User: How does this 88-residue minibinder sit on its target, a bacterial glutaredoxin family protein?

Starting design: SLIRELRRALKAFGRRNPKYEAKADFAVANLNRAEEVRDDREEYEEALDKFAMILKLLFRRLSRRERREAARKYPVLWDAYLEVERAN

Target: MKSKVTIYSRHGCHLCDVMKDQVVQIQSDLQFTIEIIYIDKNIELEEKYGEQVPVIMIDGDIHDFFKLNETRFRKALTS

Folding the sequences together gives this model.
């Protein structure tokens, strides 16, 4: 079964764009799906994640925020 | 260990304070990571840096009254927050 990678993002967010690009690049080597959830104008999501975007989750589990450690991310997907 | 005490306190705090539960969960996740990578100095320090960032964001969200209550009920979290604020 393929892992599902979820990124909580905001429009106009540079760190969010960097993380999305990293994850897409890694997807060329590893099999997983990507879901992007924009928190813009969503009161609940802004309250949860607004100070921490981008937030990245693997199969619903918290993995990282702000910046992605590529080595750790690859390890989590292959374990 | 201190990490075990912090994790226990954060879980209890999150259960009692649902609006901060997401941040408490992020803090716990980084403490778990720190335990998993404790023999890897760089990864351990990164996990603790992420823990420190979240702990700071969590406590800065608390009102004055909420901070006093957290200090009383969860002194290990309050002491950790003070340490994080002093270091940076």
């Amino acid at each position: 079964m393929k892992s599902k990678v979820t990124i909580y993002s905001r429009h106009g967010c540079h760190l969010c764009d960097v993380m999305k690009d990293q994850v897409v690049q890694i997807q060329s080597d590893l099999q997983f799906t990507i879901e992007i959830i924009y928190i813009d104008k969503n009161i609940e999501l802004e309250e949860k994640y607004g100070e921490q975007v981008p937030v990245i989750m693997i199969d619903g589990d918290i993995h990282d925020f702000f910046k992605l450690n590529e080595t750790r991310f690859r390890k989590a997907l292959t374990s | 260990s201190l990490i075990r005490e912090l994790r226990r306190a954060l879980k209890a705090f999150g259960r009692r304070n649902p609006k901060y539960e997401a941040k408490a969960d992020f803090a716990v996740a980084n403490l778990n990571r720190a335990e998993e990578v404790r023999d890897d100095r760089e990864e351990y320090e990164e996990a603790l840096d992420k823990f420190a960032m979240i702990l700071k964001l969590l406590f800065r969200r608390l009102s004055r009254r909420e901070r006093r209550e957290a200090a009383r009920k969860y002194p290990v979290l309050w002491d950790a927050y003070l340490e994080v604020e002093r270091a940076n």

Reply: It binds through helices 2 and 3. Binder F26 nestles among target Y49, Q52, V55, I62 and F65, while binder K50, M53 and I54 also surround that F65. Salt bridges join binder K50 to target D64, and binder K23 and R61 to target E51. All structures and binding outcomes here are computer predictions, not measurements.

User: Binder E43 hydrogen-bonds to target N69. What does E43D do?

Reply: Predicted binding is essentially unchanged, so the starting sequence remains the working design. The shorter aspartate hardly reaches N69, suggesting that this bond contributes little.

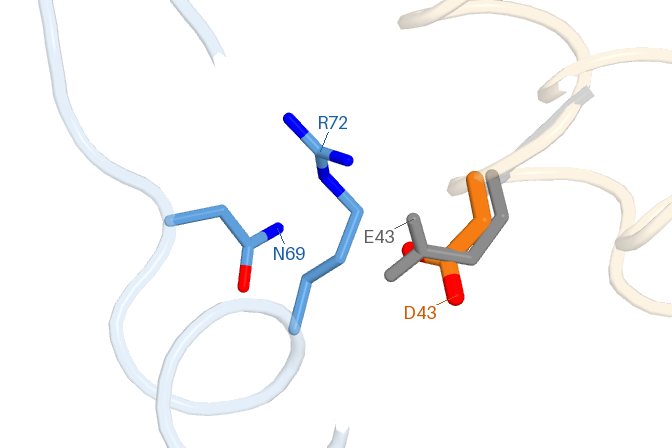
E43D near target N69 and R72, with the old side chain gray, the new one orange and target residues blue. Only one of the repeated predictions is pictured each time, with dashes for its possible hydrogen bonds; the text counts only contacts that most of the models share.

User: And F26L, in the patch around target Y49 and F65?

Reply: It underperforms in silico. Leucine keeps most of the ring's neighbors and adds target D64, but loses Y49, and binder A29 leaves target I62. It may fit the patch less well.

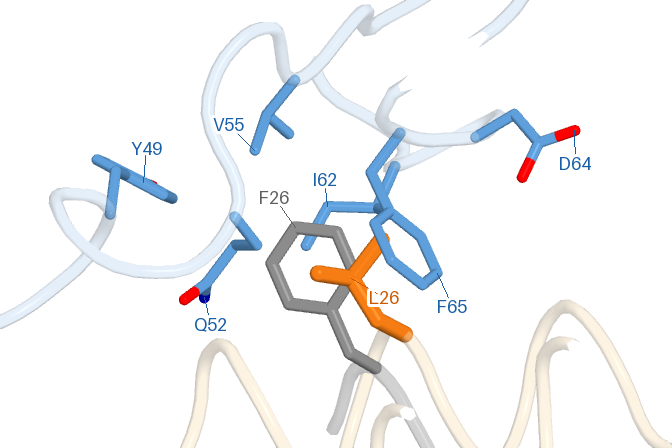
F26L among target Y49, Q52, V55, I62, D64 and F65.

User: Besides pairing with target D64, binder K50 lies against F65 and hydrogen-bonds to its backbone. What about K50R?

Reply: The predicted loss is large, and no reliable bound arrangement emerges. Since the charge is preserved, the site probably depends on lysine's shape and compact tip.

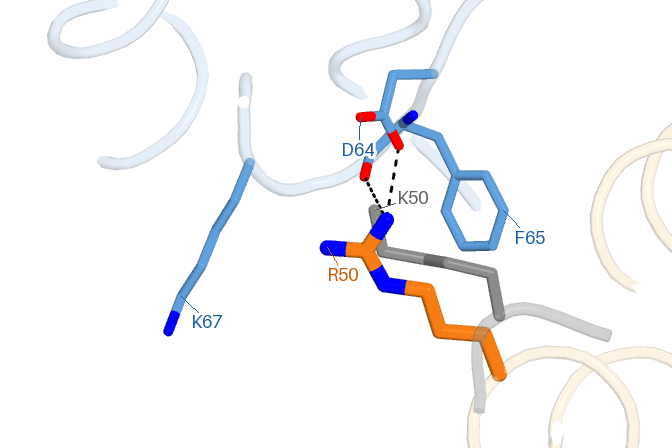
K50R beside target D64, F65 and K67.

User: What if the binder's ring in the Y49 patch is replaced through F26T?

Reply: The predicted effect is neutral, and F26 stays. Threonine hydrogen-bonds to target Q52 and still touches I62 and F65, while binder K23 gains a bond to the backbone of target K48. These polar contacts may offset the lost packing in a way leucine cannot.

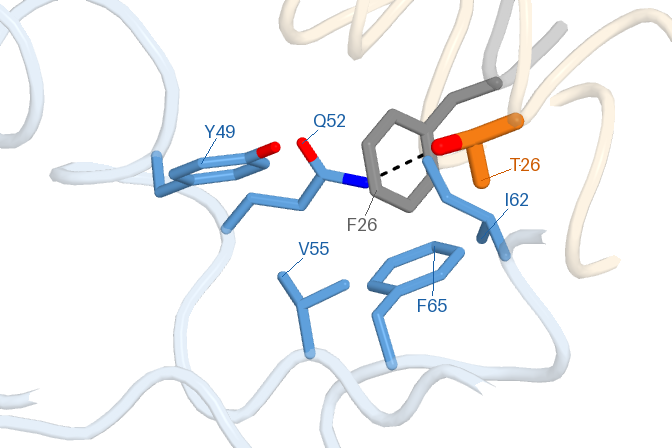
F26T among target Y49, Q52, V55, I62 and F65.

User: Binder A22 rests on target K48, and binder E46 hydrogen-bonds to target N69 near the acidic D64. How does A22G with E46L fare?

Reply: Predicted binding is much weaker, with no dependable placement of the binder. Glycine may loosen helix 2, and leucine cannot make the hydrogen bond, but their effects cannot be separated.

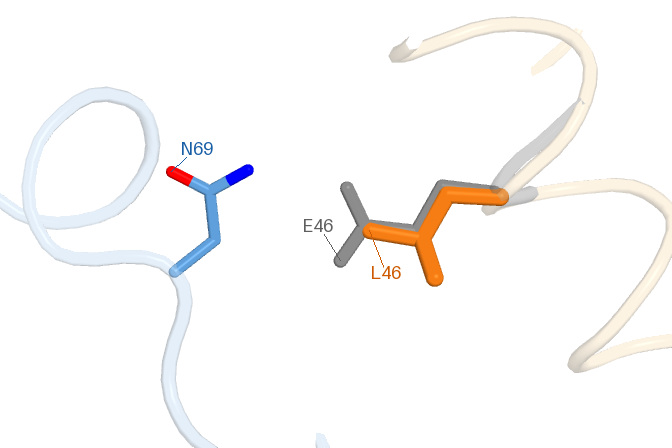
E46L near target N69, with the variant laid onto the earlier design's pose.

User: What about R61I, where the binder's arginine pairs with target E51?

Reply: It underperforms badly in silico, leaving the complex uncertain. Isoleucine cannot form a salt bridge, and this acidic spot likely prefers a polar partner.

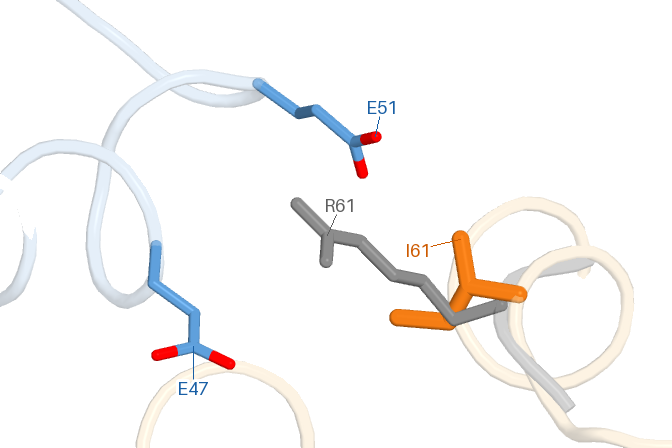
R61I near target E47 and E51.

User: Binder A29 touches target I62. What happens with A29I?

Reply: The prediction hardly moves, so alanine stays. Isoleucine only grazes target I62 and H63. Binder R33 and E43 gain bonds to target H63 and R72 respectively, while binder K50 loses its backbone bond to F65, so the changes may cancel.

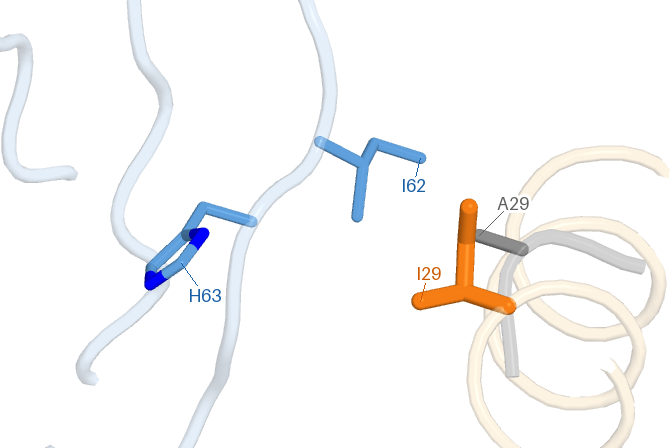
A29I beside target I62 and H63.

User: And L57Y, where the binder's leucine leans on target E51?

Reply: The predicted effect is strongly negative. The larger ring may not fit, though there is no trustworthy bound structure to check.

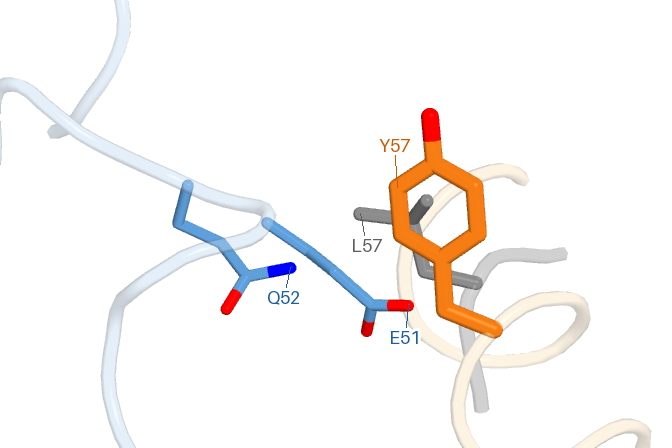
L57Y near target E51 and Q52.

User: Binder K50 holds target D64 and F65, and binder M53 covers F65 and F66. What does K50M with M53F give?

Reply: A large predicted loss, without a settled binding mode. Removing lysine's salt bridge and backbone bond is a plausible cause, given K50R, but the new ring could also crowd the interface.

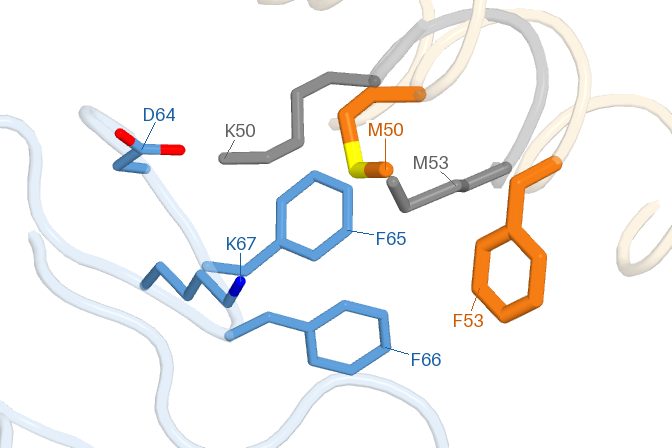
K50M and M53F beside target D64, F65, F66 and K67.

User: How about R41P with M53V? Binder R41 has no lasting target contact, while M53 meets target F65 and F66.

Reply: This variant outperforms in silico and becomes the working design. P41 has no lasting contact either, and V53 keeps only F65, so contacts do not explain the gain. Neither substitution can be credited alone.

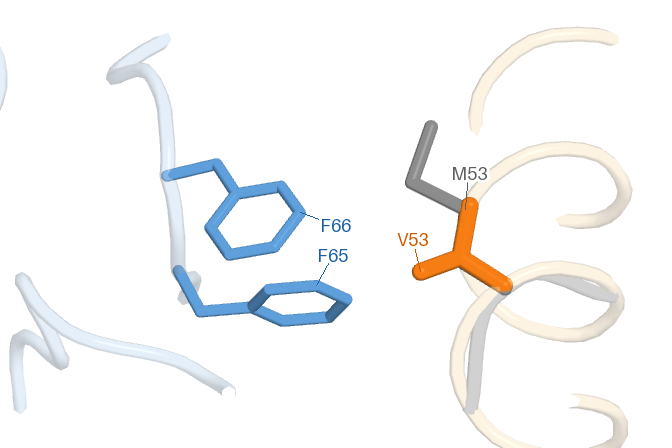
M53V beside target F65 and F66.

User: Binder D25 skims target I62, and binder R33 lies against target R72 despite their shared charge. What about D25W with R33E?

Reply: Predicted binding is far weaker than for the working design, and the binder cannot be placed reliably. Glutamate looks complementary to R72, but it might repel target D64, or the tryptophan might be too bulky.

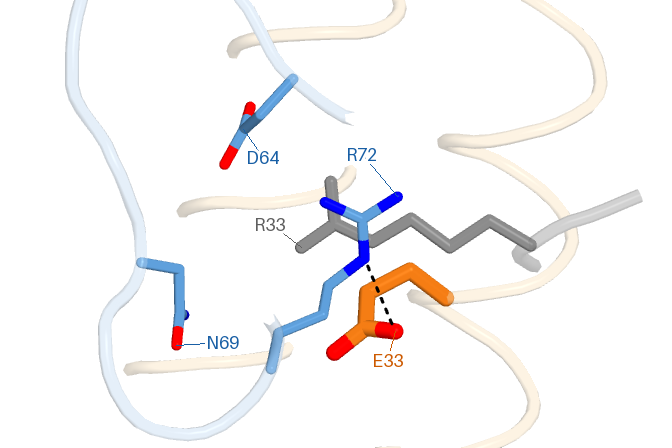
R33E near target D64, N69 and R72.

User: And D25E with L57R, at the binder positions that skim target I62 and lean on target E51?

Reply: The pair brings a large predicted loss. E25 remains marginal, while R57 touches E51 and bonds to its backbone. However, binder E46, V53 and R61 lose contacts with target N69, F65 and E47 respectively. As with tyrosine, a bigger residue at 57 may disturb how helix 3 sits.

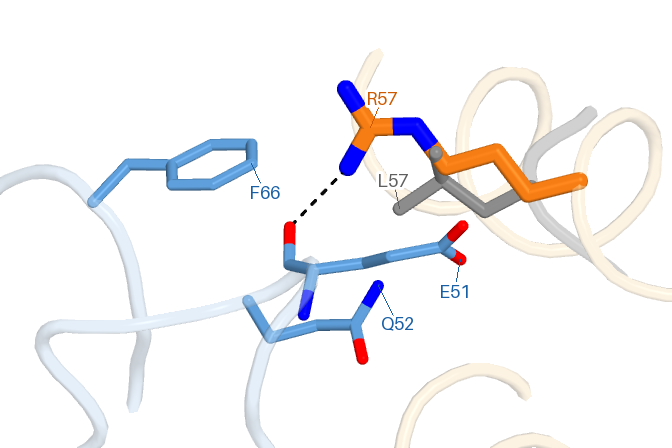
L57R near target E51, Q52 and F66.

User: Binder N30 only brushes target F65. What does N30F do?

Reply: Predicted binding is stronger, and N30F joins the working design. The ring lies against target D64 and F65, probably filling underused space. Binder E43 and E46 trade their bonds to target N69 for salt bridges with R72, and binder R33 bonds to the backbone of target H63, which may also help.

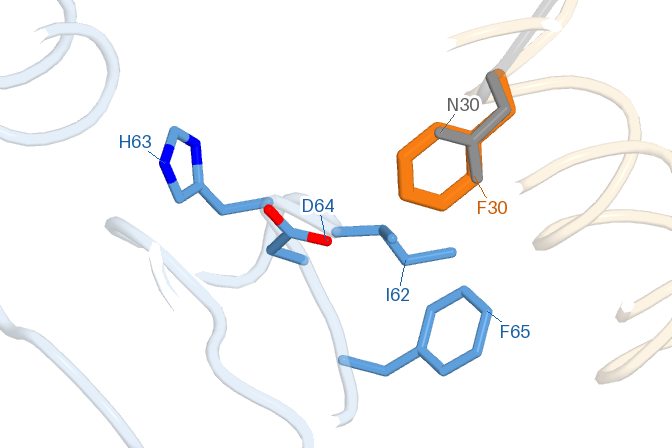
N30F beside target I62, H63, D64 and F65.

User: Binder F26 now touches target Y49, V55, I62 and F65, and binder E46 pairs with target R72. What about F26V with E46Y?

Reply: The predicted effect is negative, so neither is kept. V26 retains only I62 and F65. Y46 bonds to target D64 and touches R72, but without the salt bridge. Either the reduced packing or the lost charge pair could be responsible.

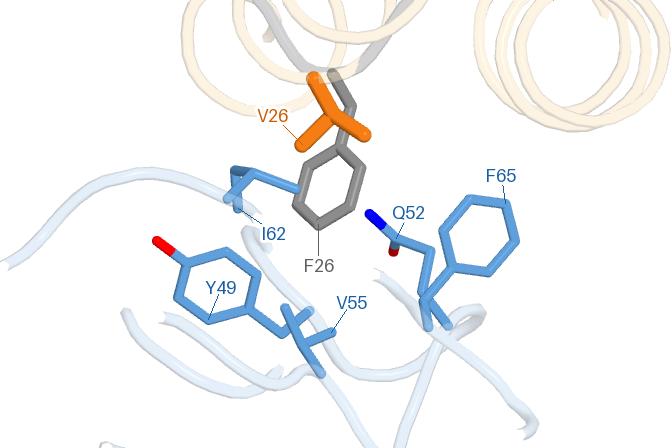
F26V among target Y49, Q52, V55, I62 and F65.

User: Binder I54 sits against target Q52 and F65. How does I54M fare?

Reply: It gives a predicted gain and enters the working design. Methionine keeps the same partners, while binder F26 regains target Q52. Binder K23 swaps its bonds to target K48 and Q52 for one to the E47 backbone. The flexible, unbranched side chain may let the surfaces settle together better.

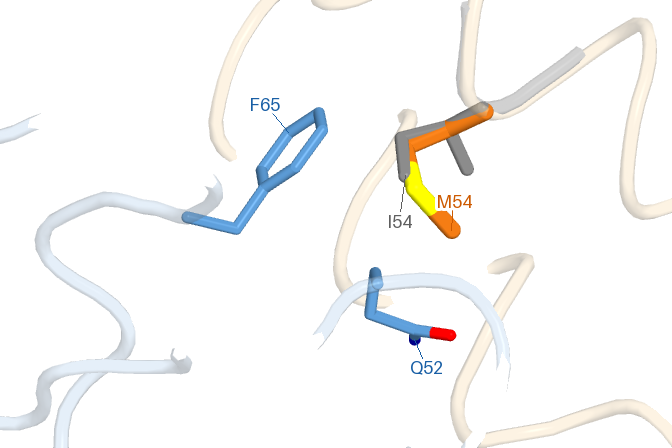
I54M beside target Q52 and F65.

User: And F30M, where the binder's ring meets target D64 and F65?

Reply: It performs about equally in silico, so F30 stays. Methionine touches F65 alone, and binder V53 shifts from target F65 to F66. Hydrophobic contact from position 30 seems to matter more than aromaticity.

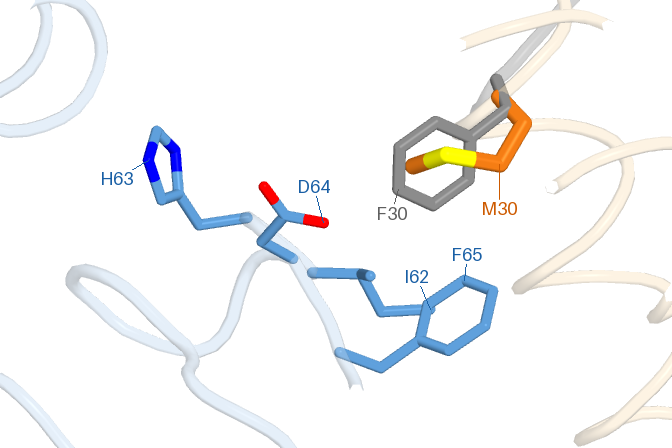
F30M beside target I62, H63, D64 and F65.

User: What about A29L with R61N? Binder A29 touches target I62, and binder R61 pairs with target E51.

Reply: This variant underperforms in silico and is dropped. L29 reaches target I62 and H63, and N61 hydrogen-bonds to E51, but binder F26 loses target Y49 and Q52. The missing salt bridge may be to blame, consistent with R61I, though leucine could also shift helix 2.

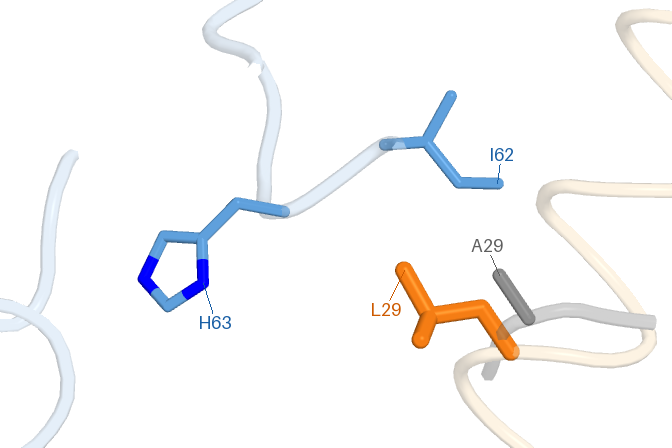
A29L beside target I62 and H63.

User: Which design comes out best overall?

Reply: The one carrying N30F, R41P, M53V and I54M. Its predicted binding is far stronger than the starting design's, and its interface is modelled with confidence.

Final design: SLIRELRRALKAFGRRNPKYEAKADFAVAFLNRAEEVRDDPEEYEEALDKFAVMLKLLFRRLSRRERREAARKYPVLWDAYLEVERAN

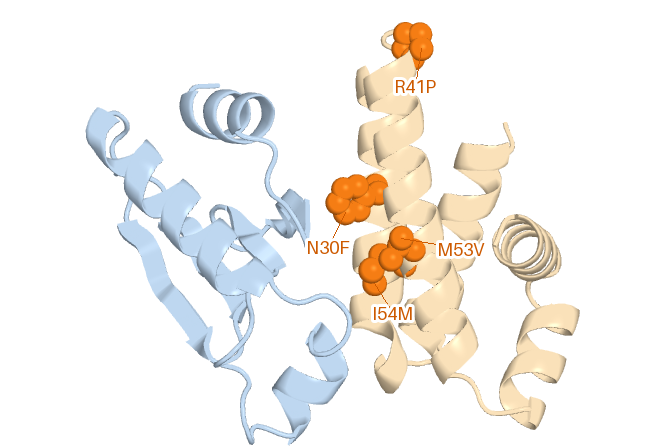
The final complex, with the target pale blue, the binder pale orange and side chains that differ from the start as orange spheres.

User: What does this target want from a binder?

Reply: The predictions favor a hydrophobic cluster around target F65, built from binder F26, phenylalanine or methionine at 30, M54 and V53, the last supported only together with P41. At 26, threonine is tolerated but leucine is disfavored.

Around that cluster, they favor matched charges: binder K50 for target D64 and the F65 backbone, binder K23 and R61 for target E51, and binder E43 and E46 for target R72.

They argue against replacing K50, even with arginine, removing the charge at 61, or enlarging L57. Changes at binder 22, 25, 33 and 46 also accompany predicted losses, but only in pairs, so their individual roles remain uncertain.